Side-chain substitutions in a minibinder against a DUF4625 protein

A tyrosine on a long loop was the landmark of this site on the DUF4625 domain-containing protein from Cytophagales. The strands beside it offered isoleucines, a lysine, histidines and acidic side chains. All structures and outcomes described here were computed, and none was measured.

Target sequence: MKPFKSVLIFLAAGVAGWGCGKNDPEAQDTEAPVITVASPVTGSTFEAGSQIRFEAEIEDNAGLAICNVNIHSNFDGHSHARIAASPLSFEKSFTLTGKKASISELIDIPSDATPGNYHFIVKAIDEARNATGYSDGSTKEIDITISAKN

Starting binder: SHHLDLPAFKHEGEIYVIIEGVVYVLDDERVYRRIMRLVYRFRRLHHRLRRVERETGDEREMRRILRRQRRIIRRVERIVRRYFREKARQQ

Folding the sequences together gives this model.
Amino acid sequence: MKPFKSVLIFLAAGVAGWGCGKNDPEAQDTEAPVITVASPVTGSTFEAGSQIRFEAEIEDNAGLAICNVNIHSNFDGHSHARIAASPLSFEKSFTLTGKKASISELIDIPSDATPGNYHFIVKAIDEARNATGYSDGSTKEIDITISAKN
Amino acid sequence: SHHLDLPAFKHEGEIYVIIEGVVYVLDDERVYRRIMRLVYRFRRLHHRLRRVERETGDEREMRRILRRQRRIIRRVERIVRRYFREKARQQ
């Protein structure tokens, strides 16, 4: 005899407890955060050993929780045989609070970072666990280039 | 356009994976490494999809890429389901 529905506890990873289908005129907790990235801009080039200035504003109708920044190579399967390979791989998450947040961070590029094309990707999750995505364009993907040091 | 998504990342010692709008939170590094290998493959397909869209608009190739991405999503989903099944058994 099992008096508890243990599945509900795990569905709530967040424990359940919302009657949130009440047609509240406030926006339902189904909308992902809105990200506006001021910097970097698509097509920017950064020298290995320099810094990328990350500037963004993030808004949500319910309340923000996390922003995640990821930078990874976009070499399209090209060989690195002619260049010593040390592709930049960067990831950092920011705890956010409130319905609006501003992020201003400097991201160091190693001096030995492999020159080439990279994707700078910004994602966010709100307190209701609505996440940005590629399907609606709410995840921001910014194409950047790293050039060789000096 | 109909881009698919498979976000995954770490935050404060926890692993976040989003599958079809559902956020899963895990705490197992080995499971994360398995998922991330698939996410990396998914990302390469996404970049290829964007290129095909931009350069040719070849819908047959785009559908091919999307089918490969859906297979990756299903595999990640199986890994996540197994993780939670195993975690429930340990309680």

In the starting model, the binder's first strand ran from that tyrosine, target Y134, past K123 to the hydrophobic patch at I66 and I125. Its first helix faced the target's H72, H119, E141 and D143. Each trial altered the running best, which at first was the starting binder.

Trial 1. The substitution was Q to M at position 91, the binder's last residue, which had no lasting contact with the target. In a word, the prediction was neutral, and the running best stood. The pose shifted, but methionine found no partner either, probably because this end lay outside the interface.

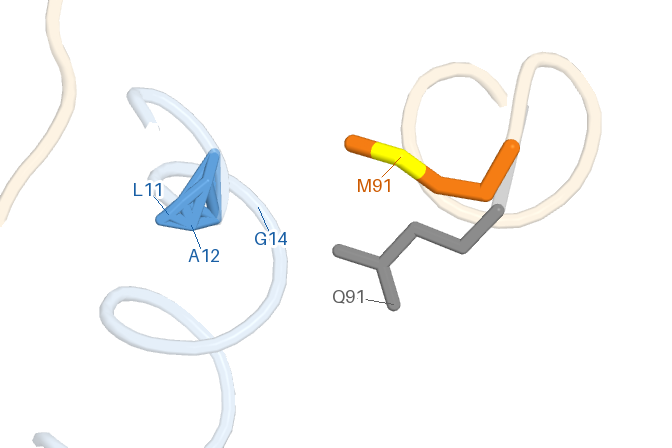
Q to M at position 91 with target L11, A12 and G14, the old binder overlaid on the new pose (old side chain gray, new orange, target blue). These views use one predicted model apiece and draw its polar contacts as dashes; the text goes by what most predictions agree on, which may be fewer bonds.

Trial 2. D to S at position 5 shortened a first-strand residue that lay against target G133 and Y134 and hydrogen-bonded to the Y134 backbone. Engineered into the running best, it loosened predicted binding and was dropped. No reliable pose emerged; serine may have lacked the reach or charge to hold the target's loop.

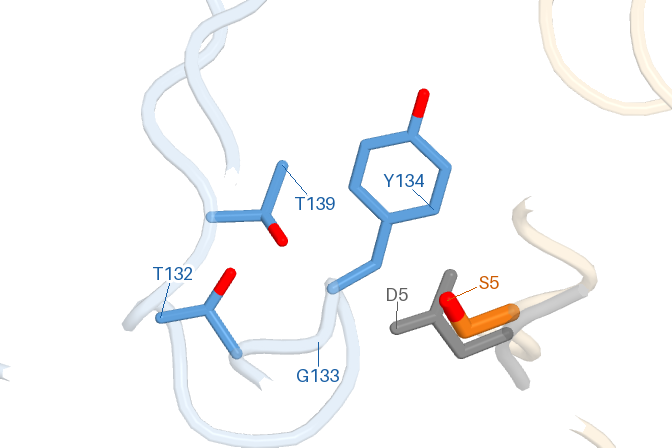
D to S at position 5, with target G133, Y134 and T139.

Trial 3. This combined F to Y at position 9, Y to R at position 32 and H to D at position 46. Strand residue F9 had covered target I66, N68 and I125. On the binder's first helix, Y32 had grazed target E91, and H46 had met target Y134 and hydrogen-bonded to E141. Upon these substitutions, the complex was predicted to form far less readily, and the variant, which had no dependable pose, was discarded. A hydroxyl among isoleucines or an acid beside target E141 could each have been costly.

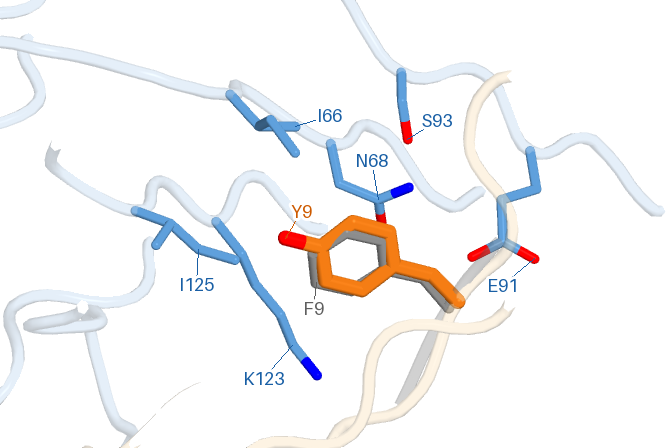
F to Y at position 9, with target I66, N68 and I125.

Trial 4. F to S at position 9, on its own, removed the ring lying over target I66, N68 and I125. It was a large loss for predicted binding and was not kept. The binder could not be placed with confidence, plausibly because a small polar side chain left the hydrophobic patch uncovered.

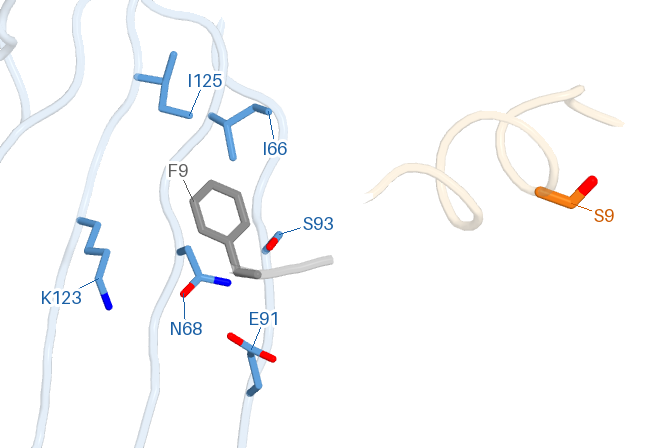
F to S at position 9, overlaid on the earlier pose, with target I66, N68 and I125.

Trial 5. The first helix received Y to R at position 40, H to R at position 46 and H to D at position 47. Position 40 had no steady partner, 46 had met target Y134 and E141, and 47 had hydrogen-bonded to target H72, H119 and E141. I would sum up the prediction as neutral, so nothing was carried forward. In a shifted pose, binder R46 hydrogen-bonded to target H72 and Y134, while binder D47 only skimmed the surface, R40 stayed free and R50 lost its salt bridge to target D143. Gains and losses may have cancelled.

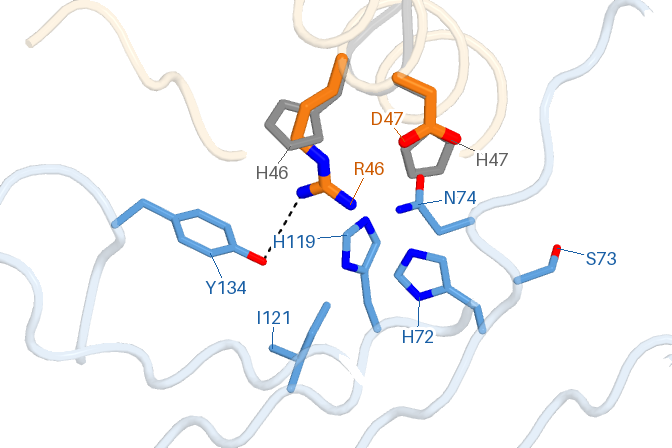
H to R at position 46 and H to D at position 47, overlaid in the new pose, with target H72, H119 and Y134.

Trial 6. Next came K to P at position 10, V to I at position 23 and H to K at position 47. Their respective target contacts had been a hydrogen bond from the binder's backbone to S93, packing against R129, and the network around H72, H119 and E141. Built into the running best, the set weakened modelled binding and was dropped. With no trustworthy pose, I could only suspect proline, which lacks a backbone NH and suits strands poorly, or the lost histidine.

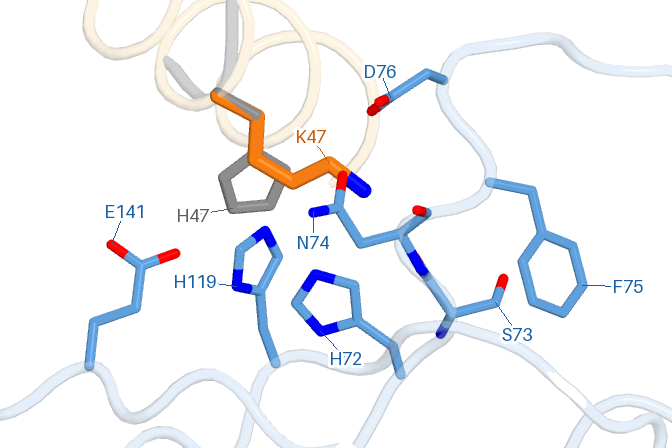
H to K at position 47, overlaid on the earlier pose, with target H72, H119 and E141.

Trial 7. This joined S to A at position 1, E to D at position 12 and R to Q at position 51. The old residues had, in order, brushed target S135, hydrogen-bonded to T95 and formed a salt bridge with D76. The complex was predicted to form about as readily, and the running best stayed. The pose moved, positions 1 and 51 disengaged, and binder D12 scarcely reached target T95, suggesting that these outlying contacts contributed little.

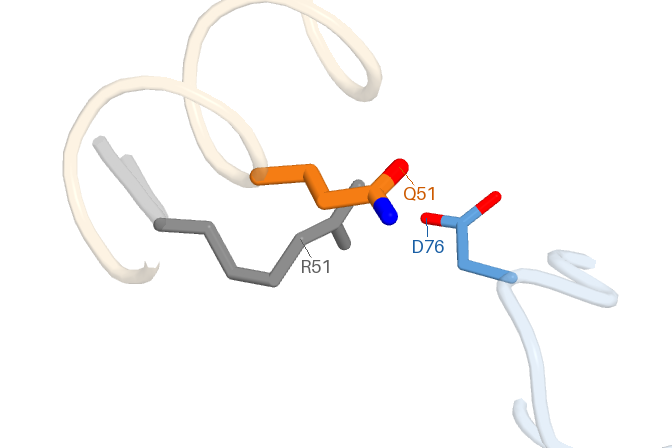
R to Q at position 51, with target D76.

Trial 8. D to Q at position 5 came with V to W at position 25 and Y to R at position 32. The aspartate had held target G133 and Y134, while the others had lightly touched target R129 and E91, respectively. The combination was a heavy loss for predicted binding and was rejected. No clear pose resulted. Losing the aspartate was a likely contributor, given trial 2, though tryptophan's bulk may have added to it.

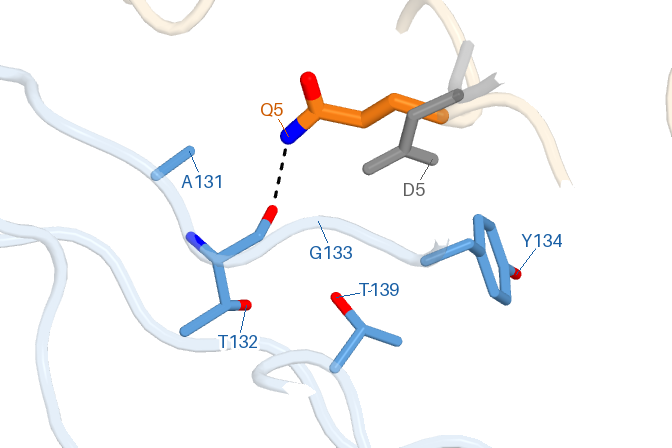
D to Q at position 5, with target G133, Y134 and T139.

Trial 9. H to Y at position 3 enlarged a loop residue resting on target Y134. The word for this prediction was neutral, and the substitution was not adopted. Tyrosine rested on the same partner, so one ring apparently stood in for the other. The shifted pose also brought binder S1 against target S135 and binder D5 into a salt bridge with target K123.

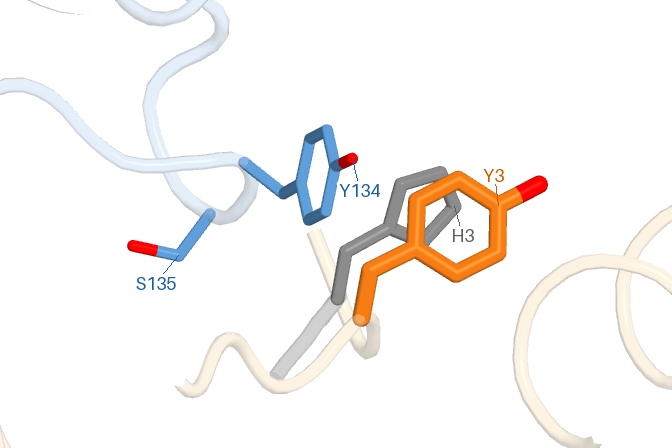
H to Y at position 3, with target Y134 and S135.

Trial 10. Here D to H at position 5 accompanied F to L at position 9 and R to Y at position 50. The old residues had respectively held the target's Y134 loop, covered its isoleucine patch and formed salt bridges with its E141 and D143. Introduced into the running best, these greatly loosened predicted binding and were discarded. The pose was uncertain, and with changes across the whole interface, no single one could be blamed.

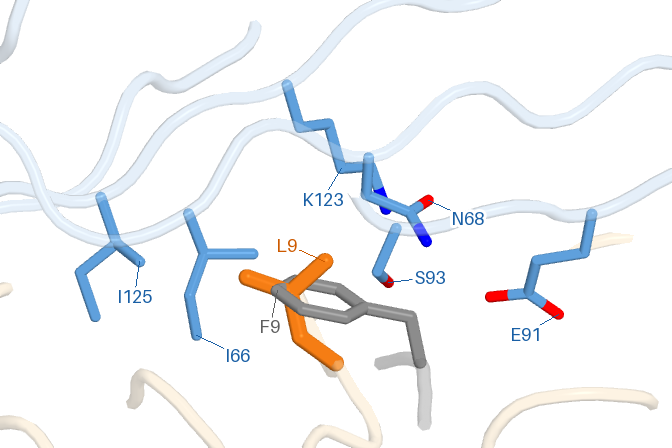
F to L at position 9, with target I66, N68 and I125.

Trial 11. G to Q at position 21 added a side chain to the loop between the binder's second and third strands, where glycine had just grazed target R129. Upon this substitution, the complex was predicted to form more readily, and the variant became the running best. In an adjusted pose, glutamine lay along target A131, T132 and G133, hydrogen-bonding to the A131 backbone, S135 and D136. Its amide, both donor and acceptor, probably suited this polar loop. Binder S1 also gained a backbone hydrogen bond with target S135.

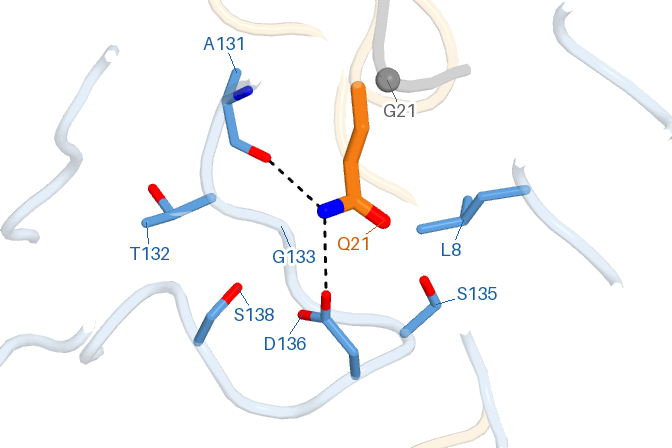
G to Q at position 21, overlaid in the new pose, with target A131, T132, G133, S135 and D136.

Trial 12. Q to K at position 21 replaced that loop-binding amide, alongside Y to F at position 40 and V to I at position 80, helix sites without steady target contacts. This was a loss for predicted binding, so glutamine stayed. Lysine kept the packing and formed a salt bridge with target D136, while the helix sites remained free. The charge pair apparently could not replace the amide's hydrogen bonds, although lysine was not tested alone.

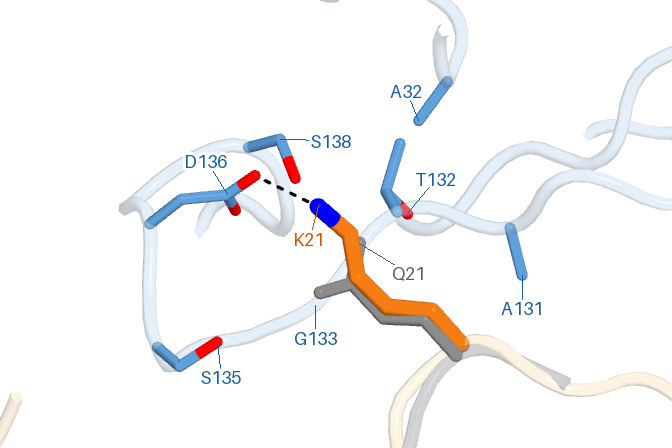
Q to K at position 21, with target A131, S135 and D136.

Trial 13. Q to G at position 21 removed the side chain lying along the target's loop, together with Y to F at position 24 and Y to R at position 40, neither a regular contact. Put briefly, the prediction was far worse, and the variant was dropped. The pose shifted, glycine merely brushed target R129 and A131, and the other sites stayed unengaged, making the missing glutamine the likeliest cause.

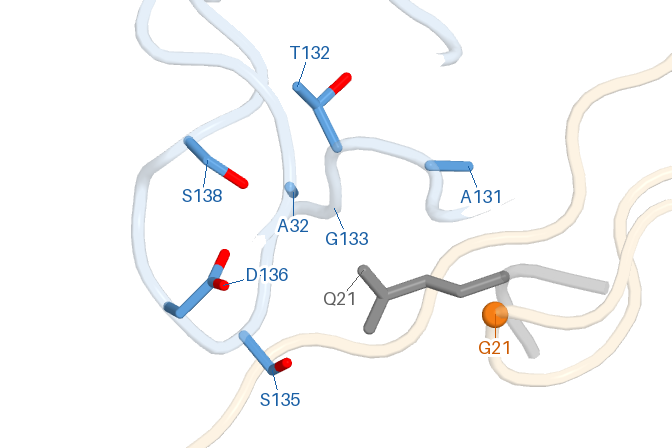
Q to G at position 21, with target A131, S135 and D136.

Trial 14. This combined H to Y at position 3, P to A at position 7 and Y to F at position 24. Histidine had leaned on target Y134 and proline on target K123, while position 24 had no stable partner. Engineered into the running best, the set greatly tightened predicted binding and became the new running best. The new residues kept the same partners, but the pose shifted and binder D5 regained its contacts with target G133 and the Y134 backbone. Removing proline may have let the first strand settle, since the position 3 tyrosine had been neutral earlier, but no variant isolated that effect.

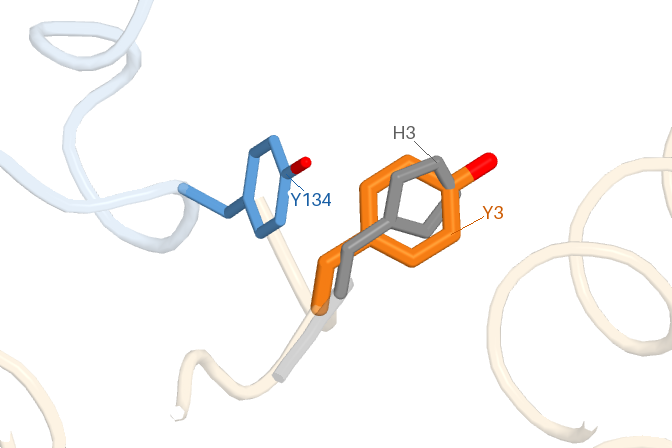
H to Y at position 3, with target Y134.

Trial 15. The binder's sheet received A to G at position 7, Y to L at position 16 and V to D at position 23. Alanine had touched target K123, tyrosine I66, and valine I125, R129 and A131. With these changes, the complex was predicted to form far less readily, and they were rejected. No convincing pose was found. A charge against target I125, a floppier strand or thinner cover over target I66 could each have contributed.

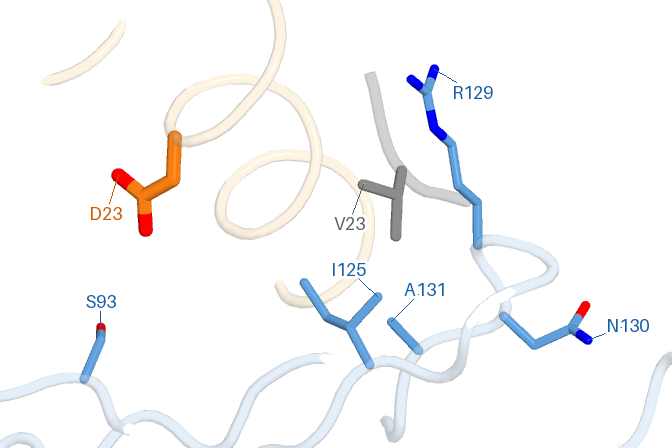
V to D at position 23, overlaid on the earlier pose, with target I125, R129 and A131.

Trial 16. A to D at position 7 put an acid where alanine had touched target K123. It was binding-neutral in the prediction, and alanine was retained. The new aspartate formed a salt bridge with that lysine, but binder D5 lost its own, along with its packing against target Y134 and its bond to T139, while gaining bonds to S135. The lysine seemed simply to have traded partners.

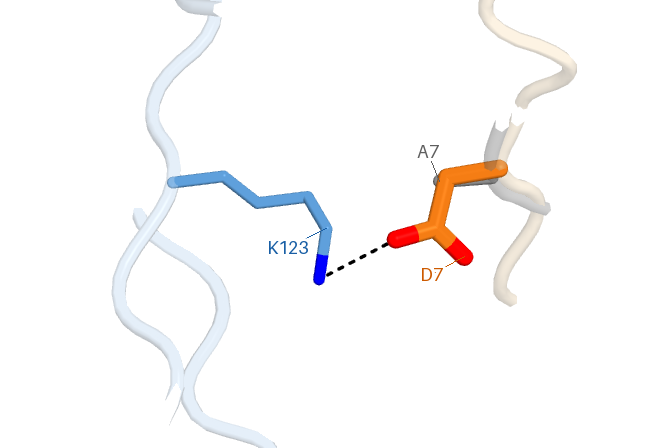
A to D at position 7, overlaid in the new pose, with target K123.

Trial 17. S to P at position 1 replaced a residue hydrogen-bonded to the backbone of target Y134 and S135. My one-word summary of the prediction would be neutral, and serine stayed. Proline made no persistent contact, so those bonds at a presumably mobile terminus were probably worth little.

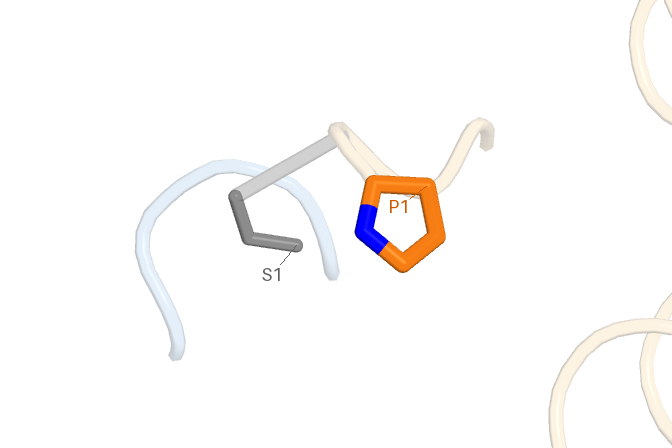
S to P at position 1, overlaid in the new pose, with no target residue near enough to draw.

Trial 18. S to K at position 1 came with D to W at position 5 and R to N at position 43. Serine had held target Y134 and S135, aspartate had engaged K123, G133, Y134 and T139, and arginine had leaned on H72. Placed in the running best, these sharply loosened predicted binding and were not kept. Tryptophan lay against target I121, K123 and Y134 without the aspartate's polar bonds, lysine was unengaged, and asparagine hardly reached target H72. In the shifted pose, binder Q21 also lost bonds to target A131 and S135. I suspected position 5 most, since every variant altering it had fared worse.

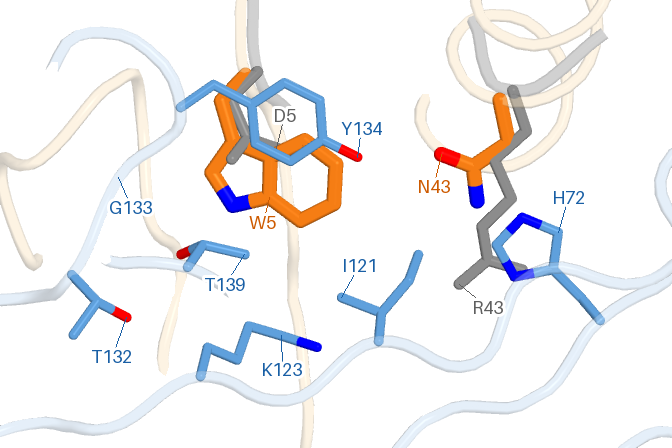
D to W at position 5 and R to N at position 43, with target H72, I121, K123 and Y134.

The best design overall came from trial 14 and carried H to Y at position 3, P to A at position 7, G to Q at position 21 and Y to F at position 24. It was predicted to bind far better than the start, with a confidently modelled interface.

Final binder: SHYLDLAAFKHEGEIYVIIEQVVFVLDDERVYRRIMRLVYRFRRLHHRLRRVERETGDEREMRRILRRQRRIIRRVERIVRRYFREKARQQ

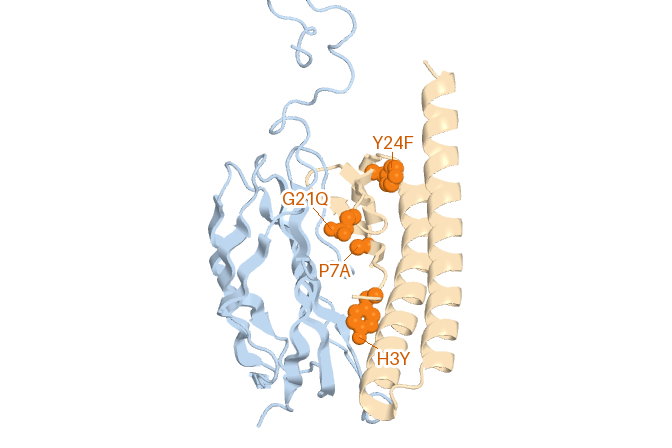
The final complex, with the target pale blue, the binder pale orange and the side chains that differ from the start as orange spheres.

The predictions favored a binder that held the target's Y134 loop with an aspartate at position 5 and a glutamine at 21, and covered target I66 and I125 with a phenylalanine at 9, supported by binder Y16, I18 and V23. They favored tyrosine at 3, alanine at 7 and phenylalanine at 24 as a group. Binder H46, H47 and R50 met the target's histidine-rich, acidic region, where some rearrangement was tolerated, while positions 1, 12, 51 and 91 seemed to matter little. The predictions argued against replacing the aspartate at 5, the amide at 21 or the phenyl ring at 9 and, more tentatively, against proline or glycine in the first strand or an acid facing the hydrophobic patch.